# Designing a nanobody against SirA, trial by trial

The target is the SirA protein from Pasteurellaceae.

Target sequence: MQYRLDLTGYICPLPLLMARQVLDKLEKGAILTLFLNHTSAVTDFVSLCEQQGYQLISTENSADKFILTIKK

Starting nanobody, numbered sequentially along the chain: QVQLQESGGGLVQAGGSLRLSCAASGTLNSLSIMGWYRQAPGKEREFVAAIDWDGRTVYADSVKGRFTISRDNAKNTVYLQMNSLKPEDTAVYYCAVFEPSIEIFKVPPYWGQGTQVTVSS

Predicted complex (target, then binder):
Amino acid sequence: MQYRLDLTGYICPLPLLMARQVLDKLEKGAILTLFLNHTSAVTDFVSLCEQQGYQLISTENSADKFILTIKK
Amino acid sequence: QVQLQESGGGLVQAGGSLRLSCAASGTLNSLSIMGWYRQAPGKEREFVAAIDWDGRTVYADSVKGRFTISRDNAKNTVYLQMNSLKPEDTAVYYCAVFEPSIEIFKVPPYWGQGTQVTVSS
């Protein structure tokens, strides 16, 4: 039930669309870890989670990427 | 492997319109995202537009209101209607397909060979 998706090769706004599509197809309770470059805005993913009823478990910021963990 | 065939590029006057098409070989799954990127001479490849299986779209700010992306899932084909074209839209336009596998950490897109769009003033 844990999944990983590396989107660091994509720039805003494509990662949000990709994440939305994957989350729509995952089972309830699935944990998805996203890897994003700094062109992505964490607030867009917060809004996605609020709109869809997902839980944003954590956000991590490193020198060259964001790491987000979402529970469906 | 997915193979992509682009068509519809050409030379057009500023203010004109073009419609690009890209057909993907084989069957795409319901996680697939199809899209368009472009690259002008001396510049990096940039995102233009994308559409997911359910028809949800995203656009680069530079093309919003002028370009429309659509897809036909039965034909595995993505379209880009380009209206109100400007000289700065001149670029090679690349079709892309992203078919994610949640079981694979990194999923590269499939790319077409590109089609030239030239907008003259």

All structures and binding effects here are predicted by computer rather than measured in a laboratory.

## Trial 1

Problem: Is the I33G+F105Y variant predicted to retain less affinity than the starting design?

Solution: Yes, it is predicted to retain less. In the starting binder, I33 in CDR1 rests on the target's helical L17 and M18. F105 in CDR3 lies against target R4, D6 and F35, and its backbone hydrogen-bonds to that of D6. The variant cannot be placed reliably, so its contacts are unknown. Glycine may loosen CDR1, or tyrosine's hydroxyl may fit poorly.

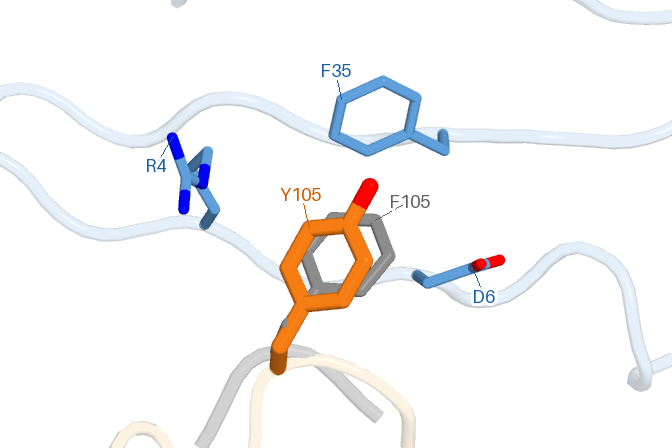
F105Y beside target R4, D6 and F35, with the old side chain gray, the new one orange and target residues blue. Throughout, dashed lines are the polar contacts of just the one model drawn; the description keeps to bonds found in a majority of the models.

## Trial 2

Problem: Should I102S+K106R improve binding, or be a liability?

Solution: Neither; it is predicted to be about neutral. These CDR3 mutations replace I102, which contacts target Y3 and L26, and K106, which leans on target D6. Serine gives up hydrophobic surface, while arginine keeps the positive charge. With no dependable model of the complex, the tie is hard to interpret, and the starting design stays.

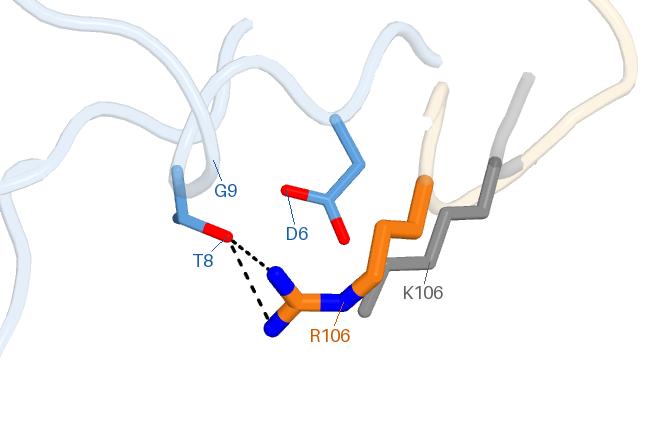
K106R with target D6, T8 and G9.

## Trial 3

Problem: How would you describe the predicted impact of K106R+P109D on binding?

Solution: Strongly positive, most likely. In CDR3, P109 only grazes target Y10, whereas D109 hydrogen-bonds to it, something proline's side chain cannot do. R106 merely brushes target L5 and D6, a looser contact than lysine made with D6.

The loop also settles differently: binder P100 and V107 gain target M18, while I102 loses target L26 and F105 stops packing against target D6. The hydrogen bond and better cover of M18 plausibly explain the gain, though neither mutation is isolated. Both carry forward.

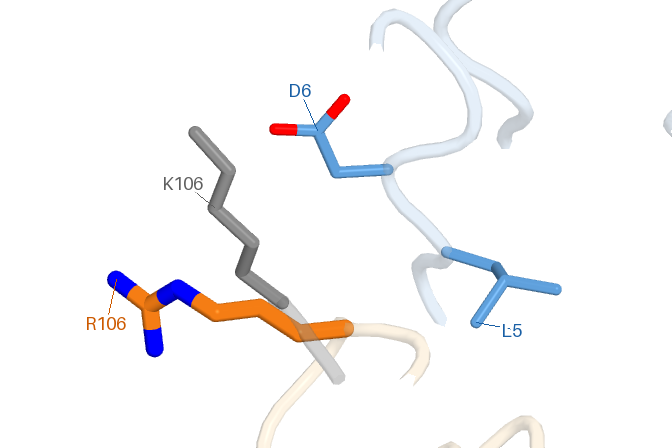
K106R with target L5 and D6.

## Trial 4

Problem: Sort I33P+W53Y+R56G+F98Y into one of three predicted bins: stronger binder, weaker binder, or no change.

Solution: Much weaker binder, by prediction. In the best design so far, I33 covers target L17 and M18, and F98 in CDR3 covers target Y10, L14 and M18. In CDR2, W53 skims target Q21, while R56 lies along target R20 and forms a salt bridge with target D24. No reliable arrangement emerges for the variant. Glycine cannot keep that bridge and proline may distort CDR1, but the cause is unresolved.

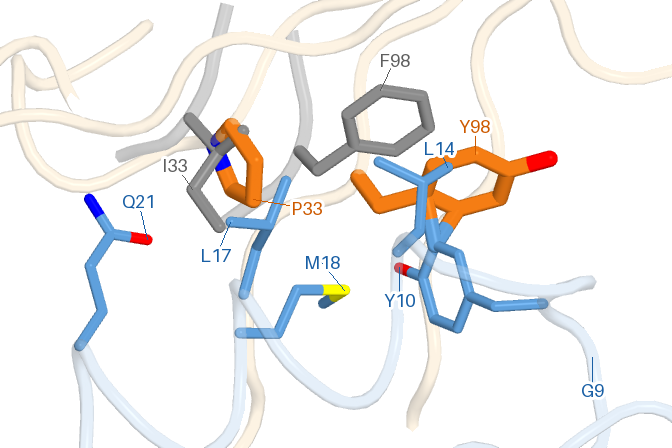
F98Y and I33P with target Y10, L14, L17, M18 and Q21.

## Trial 5

Problem: Determine whether the modelled binding of S30T+I33R retains, exceeds, or falls short of that of the best design so far.

Solution: It is predicted to fall far short. Beforehand, S30 in CDR1 has a backbone-mediated hydrogen bond with target Q21, and I33 sits on target L17 and M18. The variant finds no convincing position on the target. A long, charged arginine probably suits that hydrophobic patch badly, though threonine may contribute.

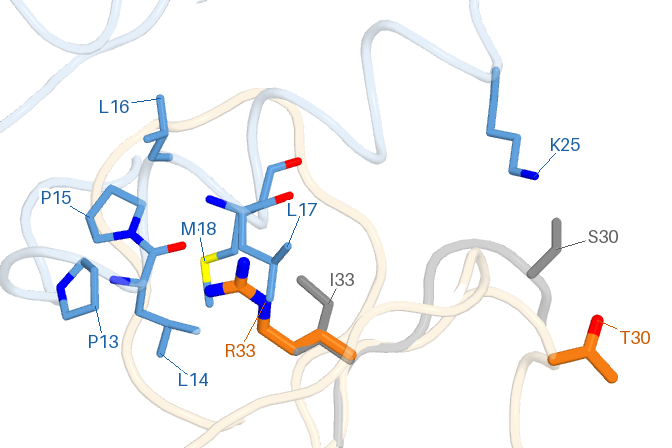
S30T and I33R, laid onto the earlier design's pose, with target L14, L17, M18 and K25.

## Trial 6

Problem: Is I33Y+R106W expected to enhance binding to the target?

Solution: No, it is expected to reduce binding sharply. Aromatic rings replace binder I33, on target L17 and M18, and binder R106, which just reaches target L5 and D6. The modelled complex is too uncertain to show new contacts, but either ring could be too bulky for its site.

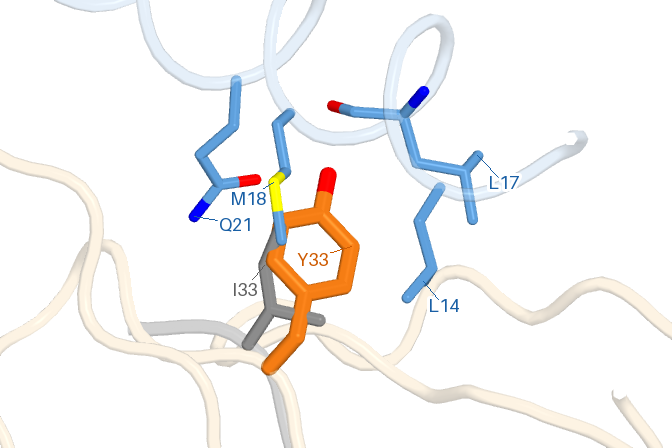
I33Y with target L14, L17, M18 and Q21.

## Trial 7

Problem: Is the V58A+Y59A variant predicted to retain less affinity than the best design so far?

Solution: No, it is predicted to retain about the same. In CDR2, V58 contacts target P13 and L17, while A58 keeps only P13. A59 loses tyrosine's faint touch on P13, and binder V107 picks up target L5. These CDR2 side chains appear to contribute little, but trimming them earns nothing, so the mutations are dropped.

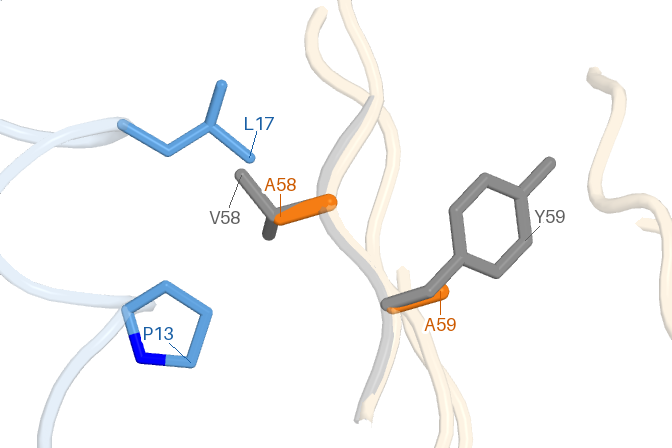
V58A and Y59A with target P13 and L17.

## Trial 8

Problem: Should L31W+F105E improve binding, or be a liability?

Solution: It is predicted to improve binding. In CDR1, L31 contacts target Q21 and K25, while W31 lies across V22 and K25. A broad ring suits valine and the hydrocarbon stem of lysine. In CDR3, E105 keeps phenylalanine's packing on target R4 and its backbone hydrogen bond with target D6, and adds a salt bridge to R4. Either change could account for the gain, and both carry forward.

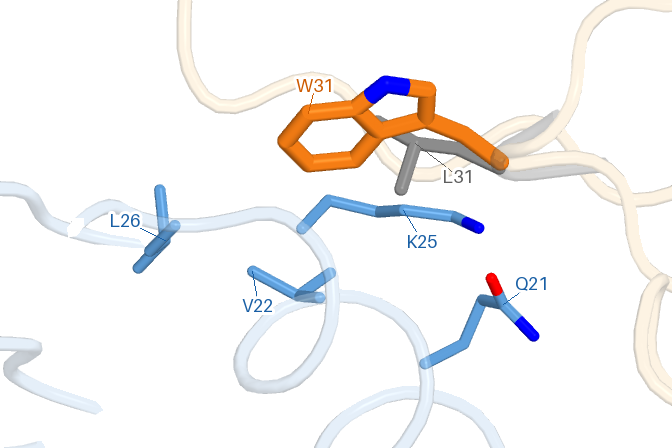
L31W with target Q21, V22, K25 and L26.

## Trial 9

Problem: How would you describe the predicted impact of F98I+P100N on binding?

Solution: Strongly negative, most likely. Binder I98 still reaches target Y10, L14 and M18. P100 rests on target M18 and V22, whereas N100 leaves V22, stays on M18, and hydrogen-bonds to the M18 backbone and target Q21.

Elsewhere, binder I33 gains target Q21 as D52 loses it, D54 loses its salt bridge to target K25, and E105 no longer packs on target R4. The new hydrogen bonds apparently cannot make up for losing an aromatic ring, a rigid proline and these outlying contacts.

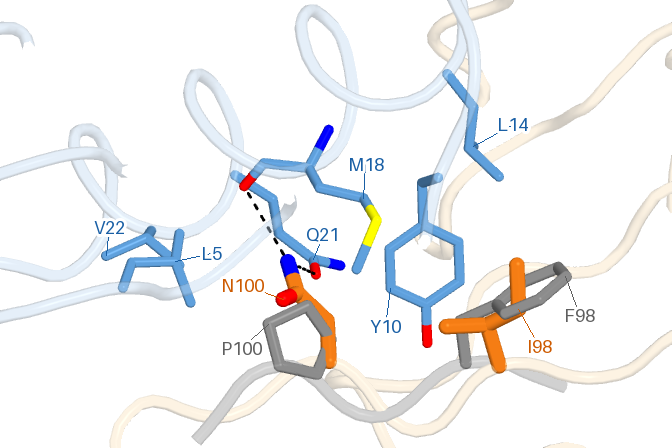
F98I and P100N with target Y10, L14, M18, Q21 and V22.

## Trial 10

Problem: Sort I33V+E105Y into one of three predicted bins: stronger binder, weaker binder, or no change.

Solution: Much weaker binder, by prediction. Binder V33 only skims target L14, L17 and M18, where isoleucine sat firmly on the latter two. Y105 keeps the packing on target R4 and the backbone bond with D6, but cannot form glutamate's salt bridge. Binder V107 gains target L5. The missing charge pair is a plausible cause, although the looser fit at 33 may add to it.

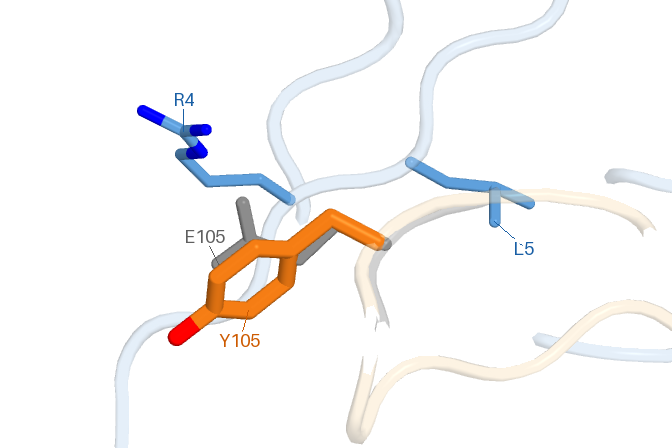
E105Y with target R4 and L5.

## Trial 11

Problem: Determine whether the modelled binding of W31L+R56Y retains, exceeds, or falls short of that of the best design so far.

Solution: It is predicted to fall well short. Binder L31 trades target V22 for Q21 while keeping K25. Y56 lies on target L17 and R20, relieving arginine's like-charge clash with R20 but giving up its salt bridge to D24.

Binder D52 gains a bridge to target R20, D54 loses its bridge to target K25, and E105 meets target L5 while nearing the like-charged D6. The new contacts seem a poor exchange for the old ones.

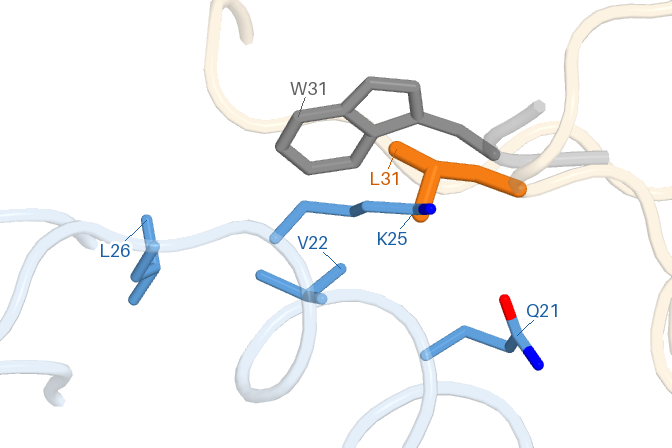
W31L with target Q21, V22, K25 and L26.

## Trial 12

Problem: Is R56V+S101R expected to enhance binding to the target?

Solution: No, it is expected to reduce binding greatly. Binder V56 contacts target L17 and R20 but cannot pair with D24. In CDR3, R101 just brushes target L5, as serine did, and D109 loses its hydrogen bond to target Y10. Those lost polar links probably outweigh the added hydrophobic contact.

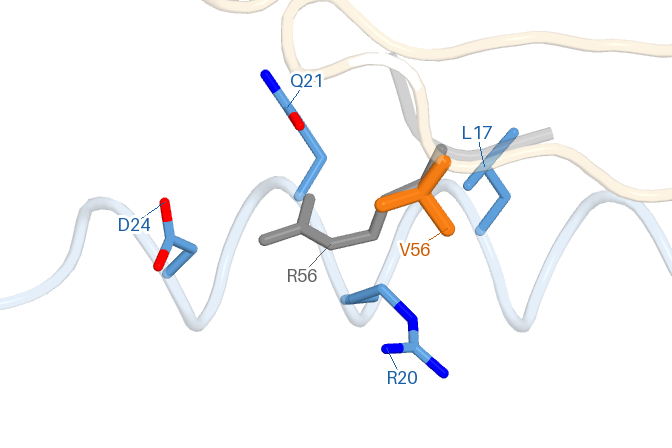
R56V with target L17, R20, Q21 and D24.

## Trial 13

Problem: Is the S30Y+F98W variant predicted to retain less affinity than the best design so far?

Solution: Yes, it is predicted to retain less. Binder S30 hardly reaches target Q21 and K25, while Y30 settles against K25. W98 keeps phenylalanine's partners, target Y10, L14 and M18, and framework F47 gains L14. The contacts do not explain the decline, though tryptophan may fit that patch less comfortably.

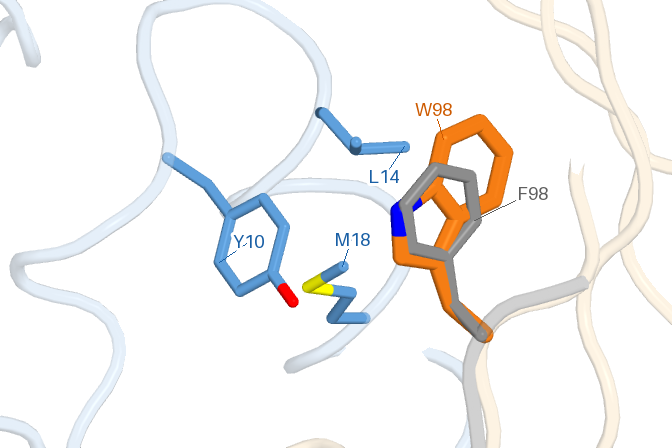
F98W with target Y10, L14 and M18.

## Trial 14

Problem: Should S30N+Y59F+I102V+P108R improve binding, or be a liability?

Solution: It is predicted to improve binding. Binder N30 rests on target K25, which serine only grazed. F59 lightly touches target P13, where tyrosine had no steady contact, and V102 keeps isoleucine's hold on target Y3. R108 gives up proline's slight contact with target Y10.

Framework Y37 gains target L14, while V107 loses its backbone hydrogen bond to Y10. Closer packing on K25 and L14 may help, but no single mutation can be credited. All four carry forward.

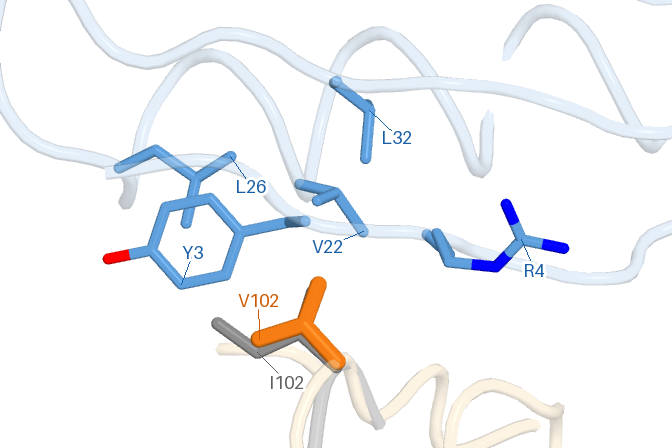
I102V with target Y3, R4, V22, L26 and L32.

## Trial 15

Problem: How would you describe the predicted impact of I51F+R56W on binding?

Solution: Negative, most likely. In CDR2, F51 loses isoleucine's glancing contact with target L17. W56 covers target L17 and R20 but forfeits the D24 salt bridge.

Binder D52 lets go of target Q21 and pairs with R20. W31 shifts from target V22 to Q21, adding a backbone hydrogen bond, and N30 leaves target K25. Again, hydrophobic contact at 56 seems unable to replace the charge pair.

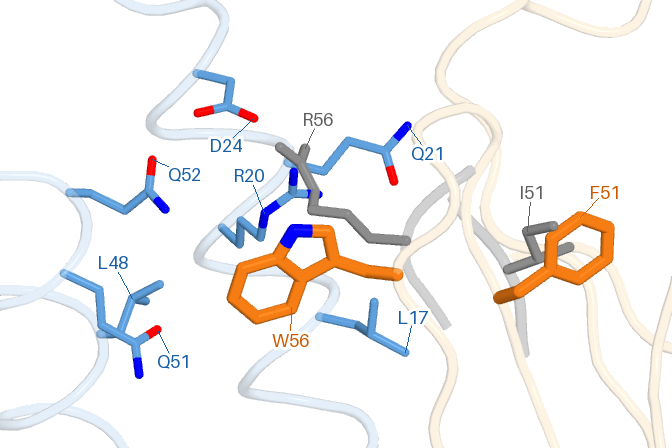
R56W and I51F with target L17, R20, Q21 and D24.

## Trial 16

Problem: Sort I33S+D54S into one of three predicted bins: stronger binder, weaker binder, or no change.

Solution: Essentially no change, by prediction. Binder S33 only skims target L17 and M18, and P100 loses M18. In CDR2, S54 grazes target Q21, shedding both aspartate's salt bridge to target K25 and its repulsion from target D24. That relief might offset the losses, or isoleucine's packing may matter less than earlier trials suggest. Neither mutation is kept.

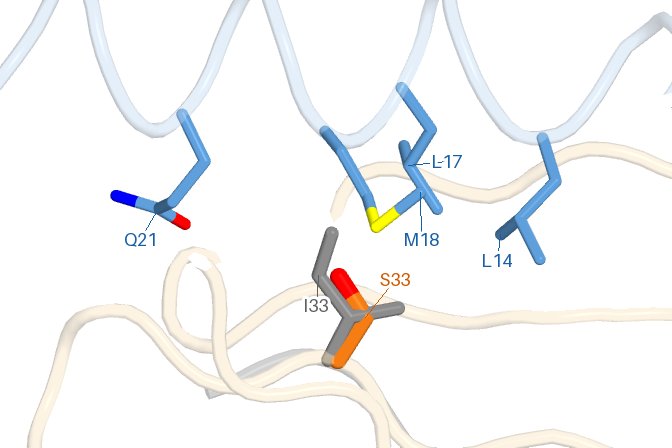
I33S with target L14, L17, M18 and Q21.

## Trial 17

Problem: Determine whether the modelled binding of V58W+F98Y retains, exceeds, or falls short of that of the best design so far.

Solution: It is predicted to fall short. Binder W58 keeps target L17 but loses P13, and Y98 retains target Y10, L14 and M18. Binder W31 gains target L26, and W53 and D54 gain hydrogen bonds to target Q21, while N30 loses target K25 and D52 loses target L17. Tryptophan's bulk may shift the binder, or tyrosine's hydroxyl may be unwelcome on a largely nonpolar patch.

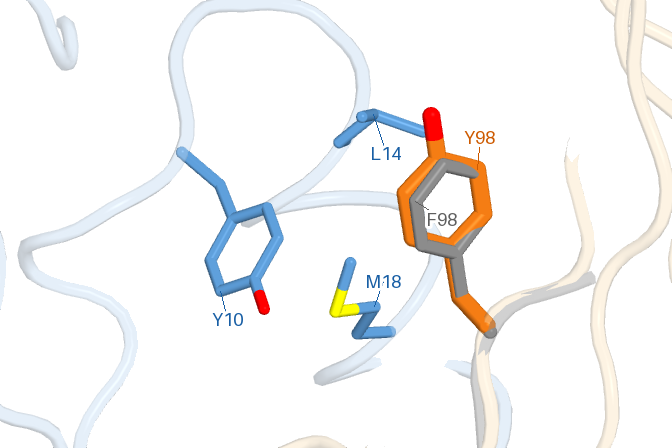
F98Y with target Y10, L14 and M18.

## The final design

The best design overall comes from trial 14 and carries S30N+L31W+Y59F+I102V+F105E+K106R+P108R+P109D. It is predicted to bind far better than the start, with a confidently modelled interface.

Final sequence: QVQLQESGGGLVQAGGSLRLSCAASGTLNNWSIMGWYRQAPGKEREFVAAIDWDGRTVFADSVKGRFTISRDNAKNTVYLQMNSLKPEDTAVYYCAVFEPSVEIERVRDYWGQGTQVTVSS

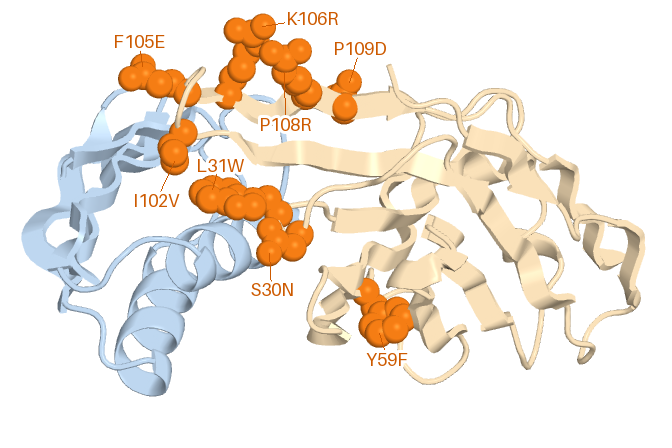
The whole final complex, with the target pale blue, the binder pale orange and side chains that differ from the start as orange spheres.

## What SirA wants from a binder

The predictions favor hydrophobic cover over target Y10, P13, L14, L17, M18 and V22, supplied by binder W31, I33, F98, P100 and V107, with help from framework Y37 and F47. Around that core they favor matched polar partners: binder R56 with target D24, E105 with target R4, and D109 with target Y10. The backbone at binder 105 also pairs with target D6.

Because mutations always came in groups, the advice for each position is an inference. The predictions favor keeping phenylalanine at binder 98 and arginine at 56, since every variant replacing either fares worse. Isoleucine is the safest choice at 33, where variants with glycine, proline, valine, arginine or tyrosine lose ground and only the one with serine holds level. Binder 58 and 59 tolerate small side chains, and valine suffices at 102. The main things to avoid are bulk or charge at 33, a polar replacement for P100, and trading the salt bridges at 56 and 105 for uncharged packing.